# Designing an antibody Fv against a bacterial protein

The surface this antibody covers is built around an acidic helix, with strands and loops beside it that offer several hydrophobic side chains. It belongs to a bacterial protein annotated as a large polyvalent protein associated domain-containing protein, and the sequence used here may be just one domain of it. Every structure and outcome below is a computational prediction, and none comes from a binding assay.

Target: MTLNHVQERLINELMDYARKEYPEIRLGEITDSPSSSDHVWVIIKGIDWDDDDRVTDFTEYMSGKQEDVLVEYGYPISLMPVSMQ

Starting Fv: VH: EVQLVESGGGLVQPGGSLRLSCAASGFTKKTYMFHWVRQAPGKGLEWVAYIRASRGRTSYADSVKGRFTISADTSKNTAYLQMNSLRAEDTAVYYCARLIVEKSNGPIFILDYWGQGTLVTVSS VL: DIQMTQSPSSLSASVGDRVTITCRASQSVFNELAWYQQKPGKAPKLLIYSADTLRSGVPSRFSGSRSGTDFTLTISSLQPEDFATYYCQQWLSVFSLTFGQGTKVEIK

Predicted structure:
Amino acid sequence: MTLNHVQERLINELMDYARKEYPEIRLGEITDSPSSSDHVWVIIKGIDWDDDDRVTDFTEYMSGKQEDVLVEYGYPISLMPVSMQ
Amino acid sequence: EVQLVESGGGLVQPGGSLRLSCAASGFTKKTYMFHWVRQAPGKGLEWVAYIRASRGRTSYADSVKGRFTISADTSKNTAYLQMNSLRAEDTAVYYCARLIVEKSNGPIFILDYWGQGTLVTVSS
Amino acid sequence: DIQMTQSPSSLSASVGDRVTITCRASQSVFNELAWYQQKPGKAPKLLIYSADTLRSGVPSRFSGSRSGTDFTLTISSLQPEDFATYYCQQWLSVFSLTFGQGTKVEIK
């Protein structure tokens, strides 16, 4: 997957925001969404995937910032927890 | 058998109060996340409120904020909607729906089961 | 706030027809759109989530797609049990959501 310079900056900003509450997360693969090729999925390691509450906590924390990026810049980018490692 | 069962609907005067219940049963995982959605007679669906009981998170539609309170008893897998200062425009069938995380293609949130609804009529 | 505008508000169709319903978002949105079917006196039933993913047990004649802010529900060959009202639903956040106003599909 090829990212432009703006997308790379926004991904870094989203990672910085995520690390404020989840300092142990690690960047994994960057890919597109299975259902939308323009939707960037930033795969995140360090969230217990088997814990629905933890997955939901992370998603709720990130949702507002990700929406702000979409509305302001037009780039759909989501940090997606995968598994605990 | 998995199901959601609403109860507590009825006829009430404007300014009155009702408390709705939504009991979840038969699910293998505890049910922490509920939505209430209402439908006025002959009208579309309108979101009312949300609770995530495990974290004490709630959210309300502007039309009910300050008048309605959602709560839950996780030991009973039951959500409640306390409705105060009821108005004629609150007349509707009230559905509860379970929110889950669908994980086969990433964490995606869906309302996978809905109850049968309970009718609230606000009329003098 | 995000508003979802469904079109048409109603349509008449015959068994076997291809039916298309559109839901348009008022601004850029994520791909978190669901479609529901509701029959009179019954609760809504989830058909599609994430714009194009069929829920398990939903017939394959139902499909969903997206182009920009336009989301489409298609029934490839309408069956008698498909006469119902259809709603789209968008997530505003995991805390809140909004519905389109509905599309009634009636027998011609």

Numbering runs sequentially along each chain and follows no antibody scheme. Binder residues are marked VH or VL, and unmarked residues belong to the target.

In the starting model, VH R52, VH R55 and VH R57 face the helix's D53, D57 and E60. CDR-H3 lies across W49, V55, T56, T59, M80 and P81, while CDR-L1 reaches H39, Q66, L70 and P76. Each design is made from the best one so far, the incumbent, and compared with it.

1. VH F109L makes a far poorer predicted binder. The original phenylalanine, in CDR-H3, rests against T56 and T59 on the helix. With leucine, the model cannot settle on a reliable placement of the Fv, so there are no new contacts to inspect. Leucine is hydrophobic too, which suggests that the ring's size or flat shape matters.

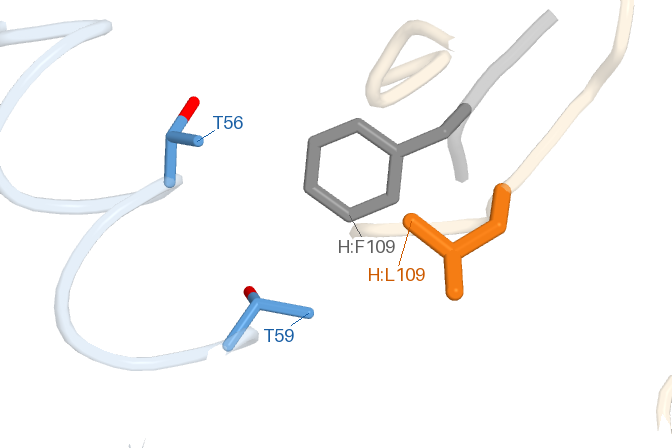
VH F109L beside target T56 and T59, with the old side chain in gray, the new one in orange and target residues in blue. The close-ups each come from a single predicted structure, whose polar contacts are dashed; some don't hold up in repeat predictions, and the text doesn't count them.

2. With VH M33Y, predicted affinity is much lower. This CDR-H1 methionine only grazes T56, whereas tyrosine leans on it and hydrogen bonds to D53. Meanwhile, VH R55 loses its close packing with D57. The rigid ring may disturb the neighboring arginines, though the contacts hardly explain so large a drop.

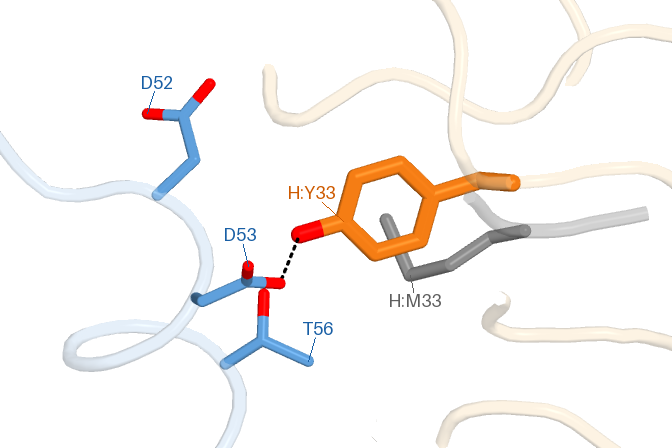
VH M33Y with target D52, D53 and T56.

3. VH N105H leaves predicted affinity about the same. Asparagine and histidine both merely brush W41 from this spot in CDR-H3, so the replacement has little to gain or lose. The starting design remains the incumbent.

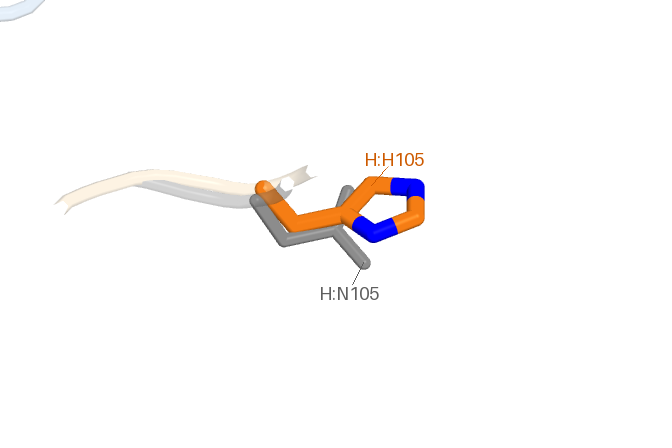
VH N105H, with no target residue close enough to be drawn.

4. VH Y50F/VH R52I/VL S28H scores far below the incumbent. Beforehand, VH Y50 skims E60, VL S28 touches L70, and VH R52 forms salt bridges with D53, D57 and E60. Afterward there is no dependable model of the complex. Removing a positive charge from that acidic cluster is the likeliest cause, but the replacements are not tested separately.

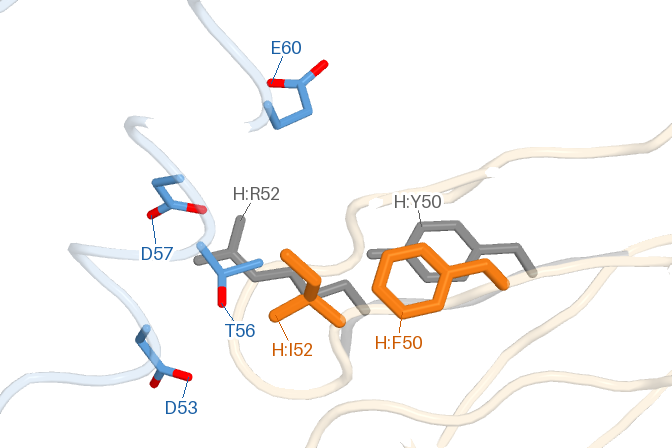
VH R52I and VH Y50F with target D53, T56, D57 and E60.

5. For VH F109S, the predicted effect is strongly negative. As with leucine, the Fv finds no convincing position on the target. Small, polar serine presumably cannot cover T56 and T59, whose methyl groups give the phenylalanine ring a nonpolar surface to lie against.

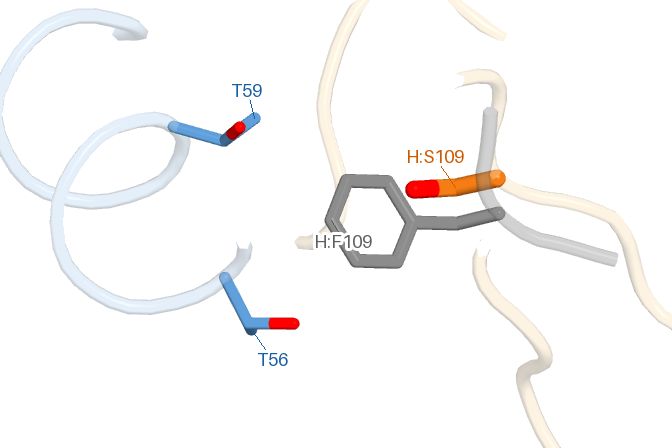
VH F109S with target T56 and T59.

6. VL F30W makes the modelled interaction much weaker. The CDR-L1 phenylalanine sits among H39, Q66, L70 and P76. Tryptophan keeps those neighbors and reaches I77 as well, but VL S28 loses touch with L70. The larger ring may fit awkwardly and shift the loop, so touching more of the target need not mean fitting it better.

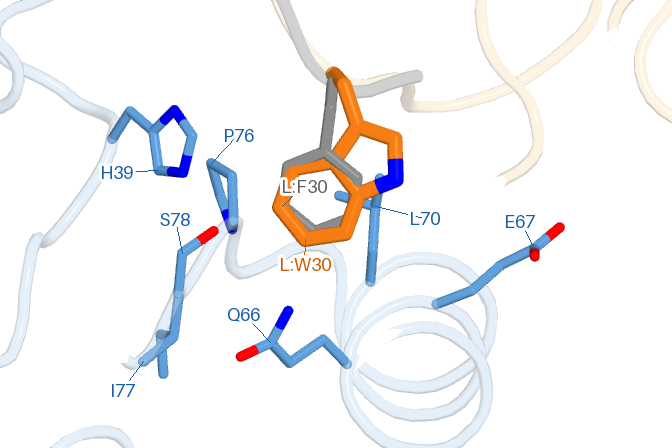
VL F30W among target residues including H39, Q66, L70, P76 and I77.

7. With VH V101L, predicted affinity is higher. Valine at this CDR-H3 position falls just short of firm contact with D52, V55 and T56, while leucine settles against D52 and V55. Elsewhere, VL N31 now meets S36 and VL F95 meets T56. The extra carbon probably fills a small gap at the beginning of the helix. This design becomes the incumbent.

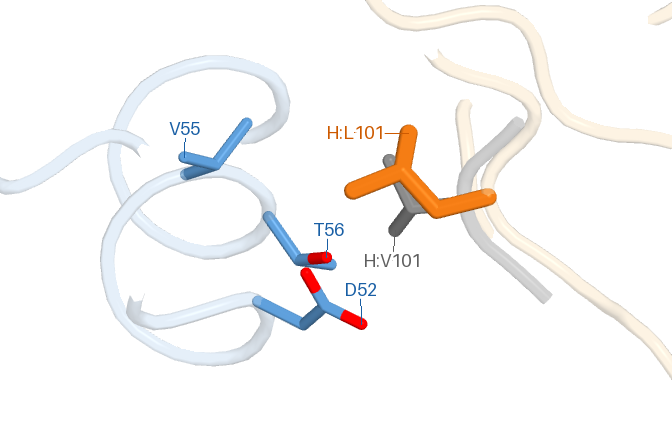
VH V101L with target D52, V55 and T56.

8. VH G106F/VL F95L scores above the incumbent. In CDR-H3, glycine has no side chain to offer the nearby W41, W49, M80 and V82, whereas phenylalanine lies against W41 and V82. In CDR-L3, the smaller leucine keeps contact with E60 and gives up T56. Around them, VH R52 draws closer to E60, and VL I2 and VL Q27 engage L70. The VH L101 contact with V55 fades, as do those of VL S28 with L70 and VL N31 with S36. Covering a hydrophobic patch with the new ring is a plausible source of the gain, though neither replacement is tested alone. Both are carried forward.

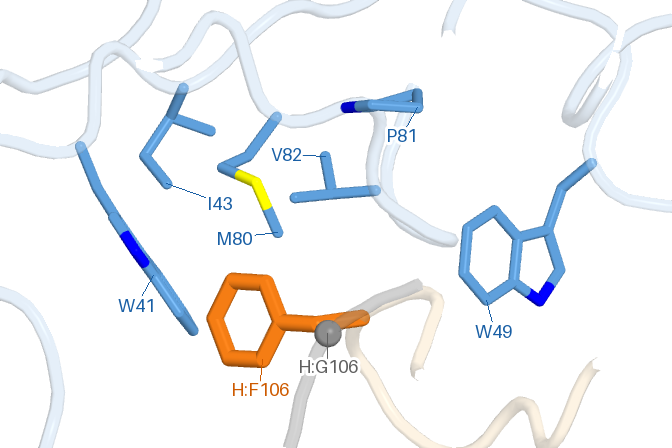
VH G106F near target residues including W41, W49, M80 and V82.

9. The modelled interaction gets far weaker with VH F109N/VL F30M. Asparagine makes no lasting contact where the ring met T56 and T59, and VH R52 and VH R57 pack less closely with E60. Methionine still reaches H39, Q66, L70 and P76. Given the earlier results at VH 109, losing that ring is the stronger suspect, but methionine is not cleared.

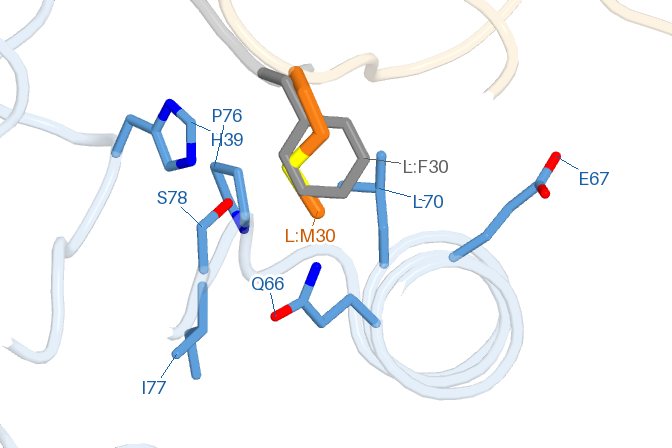
VL F30M among target residues including H39, Q66, L70 and P76.

10. VL S28M/S93N/V94I is a better predicted binder. In CDR-L1, methionine adds D38 to the P76 contact that serine has in the incumbent. In CDR-L3, serine simply touches S63, whereas asparagine hydrogen bonds to both S63 and E67. Isoleucine keeps valine's contacts with T59 and E60 and also meets S63, with a hydrogen bond from its own backbone. Each side chain is somewhat larger and seems to close a gap, although their shares of the gain are unknown. All three pass into the new incumbent.

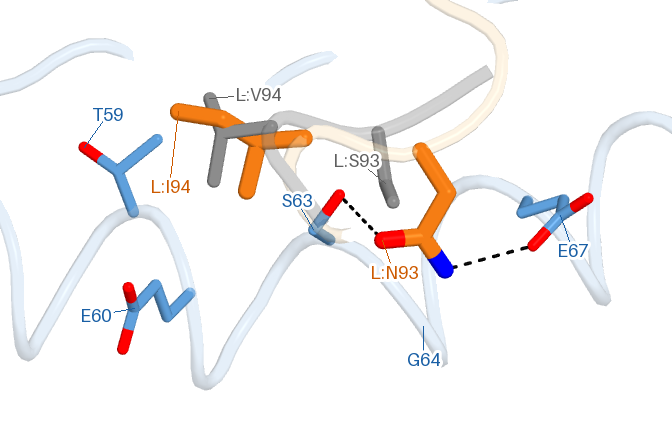
VL V94I and VL S93N with target T59, E60, S63, G64 and E67.

11. VL E32F has a large negative predicted effect. The CDR-L1 glutamate is only loosely in touch with H39 and W41, and phenylalanine does no more than graze H39. VL R66 gains a hydrogen bond to S36 and a salt bridge with D38, but VL I2 leaves L70 and V71, and VL Q27 loses its hydrogen bond to the L70 backbone. This suggests that the ring shifts VL away from the far end of the helix without finding a useful contact of its own.

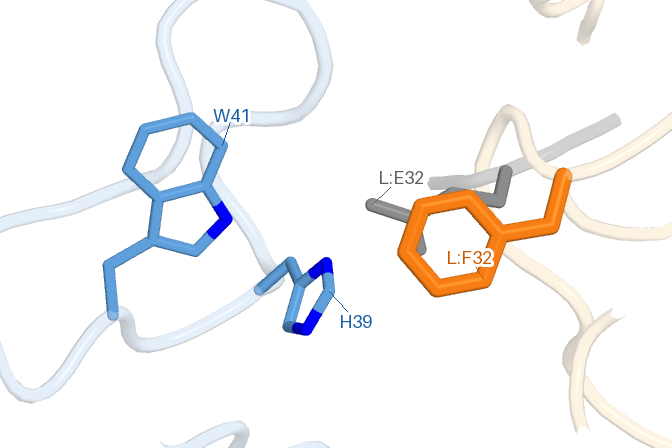
VL E32F with target H39 and W41.

12. Predicted affinity is far lower for VH R52E/VH S104N/VL N93V. No trustworthy arrangement of the complex emerges. Glutamate in place of the arginine would face the like charges of D53, D57 and E60, and valine's side chain cannot reproduce the asparagine's hydrogen bonds to S63 and E67. VH S104 has only a glancing contact with W49 to lose. Charge repulsion is an attractive explanation, but it is not isolated here.

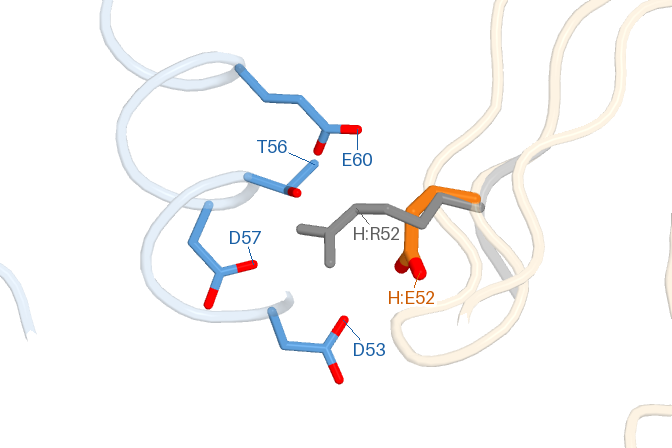
VH R52E, with the variant laid onto the earlier design's pose, beside target D53, T56, D57 and E60.

13. VH S104Y/VH F109L/VL F30L scores well below the incumbent, by a wide margin. Tyrosine finds no stable partner where serine skimmed W49. VH L109 loses T56 and scarcely reaches T59, while VL L30 keeps H39, L70 and P76 but drops Q66. VL M28 and VL L92 pick up L70 as VL I2 and VL Q27 let go of it. VH F109L was costly alone and could account for much of this, so little can be concluded about the other replacements.

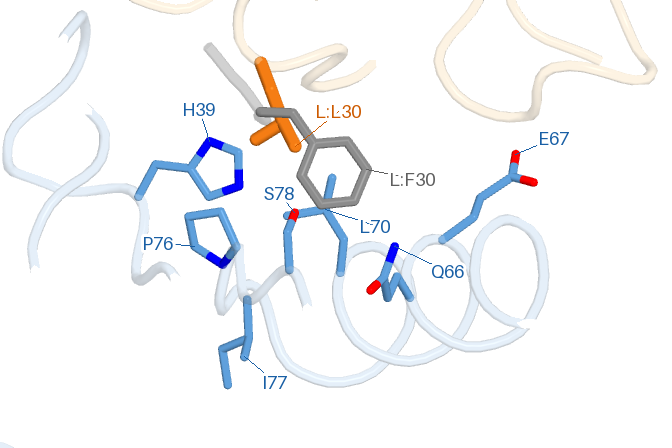
VL F30L among target residues including H39, Q66, L70 and P76.

14. VL N93Y weakens the modelled interaction. Tyrosine lies along S63, G64 and E67 but makes neither of the asparagine's hydrogen bonds. Its neighbor VL I94 also loses S63, including the backbone hydrogen bond, although VL L92 gains contact with E67. This polar stretch of helix appears to suit a compact amide better than a broad ring.

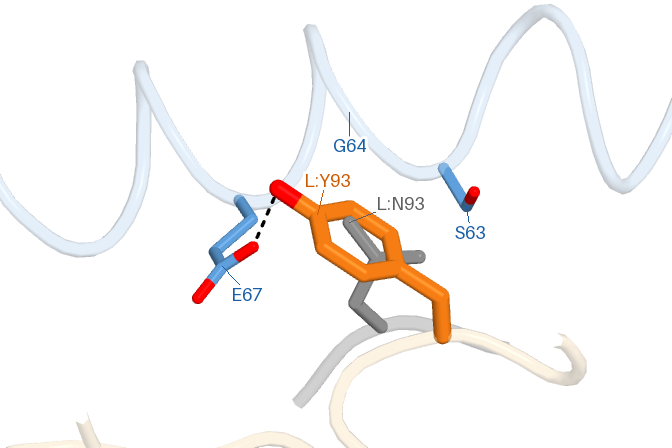
VL N93Y with target S63, G64 and E67.

15. VL M28Y is a poorer predicted binder. Tyrosine meets D38 and P76 just as methionine does, while VL N31 loses its packing with H39 and VL L92 gains E67. Flexible methionine may be easier for CDR-L1 to accommodate, but such similar contacts leave the reason uncertain.

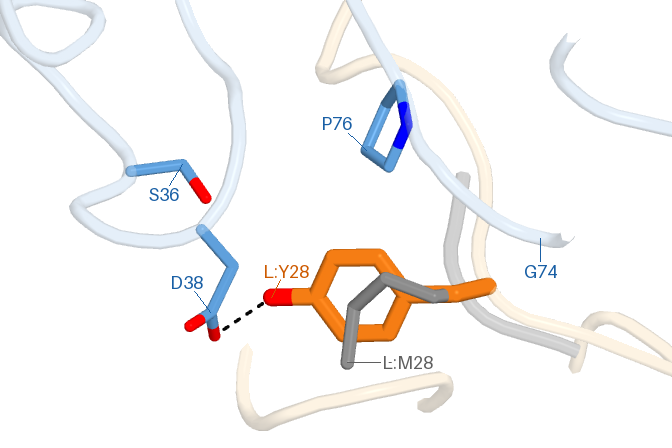
VL M28Y with target S36, D38, G74 and P76.

The best design overall is design 10, which carries VH V101L/G106F and VL S28M/S93N/V94I/F95L. It scores far above the starting Fv, and its interface is modelled with confidence.

Final Fv: VH: EVQLVESGGGLVQPGGSLRLSCAASGFTKKTYMFHWVRQAPGKGLEWVAYIRASRGRTSYADSVKGRFTISADTSKNTAYLQMNSLRAEDTAVYYCARLILEKSNFPIFILDYWGQGTLVTVSS VL: DIQMTQSPSSLSASVGDRVTITCRASQMVFNELAWYQQKPGKAPKLLIYSADTLRSGVPSRFSGSRSGTDFTLTISSLQPEDFATYYCQQWLNILSLTFGQGTKVEIK

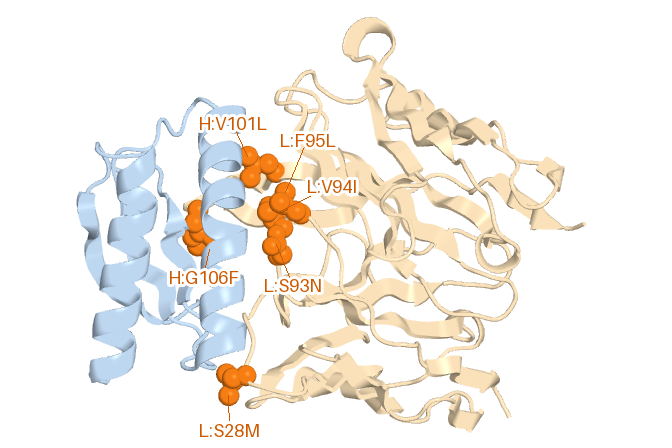
The whole final complex, with the target in pale blue, the binder in pale orange and the side chains that differ from the start as orange spheres.

So what does this target want? Over the acidic D52, D53, D57 and E60, the predictions favor positive charge, supplied by VH R52, VH R55, VH R57 and VH K103. Both designs that remove VH R52 fare badly, although each carries other replacements too.

The less polar surfaces call for hydrophobic side chains of the right size. The clearest cases are phenylalanine at VH 109 against T56 and T59, and leucine at VH 101 by D52 and V55. VH P107 covers W49, V55, M80 and P81, and the best design adds VH F106 over W41 and V82. On the VL side, the models favor keeping phenylalanine at position 30 between H39, Q66, L70 and P76. They also favor methionine at VL 28 and a hydrogen-bonding asparagine at VL 93 for S63 and E67, with VL I94 and VL L95 alongside on the helix.

The predictions argue against shrinking VH F109 or enlarging VL F30 to tryptophan, and against the aromatic replacements tried at VH 33, VL 28, VL 32 and VL 93. They favor added bulk where it appears to fill a gap while preserving the salt bridges and hydrogen bonds around it.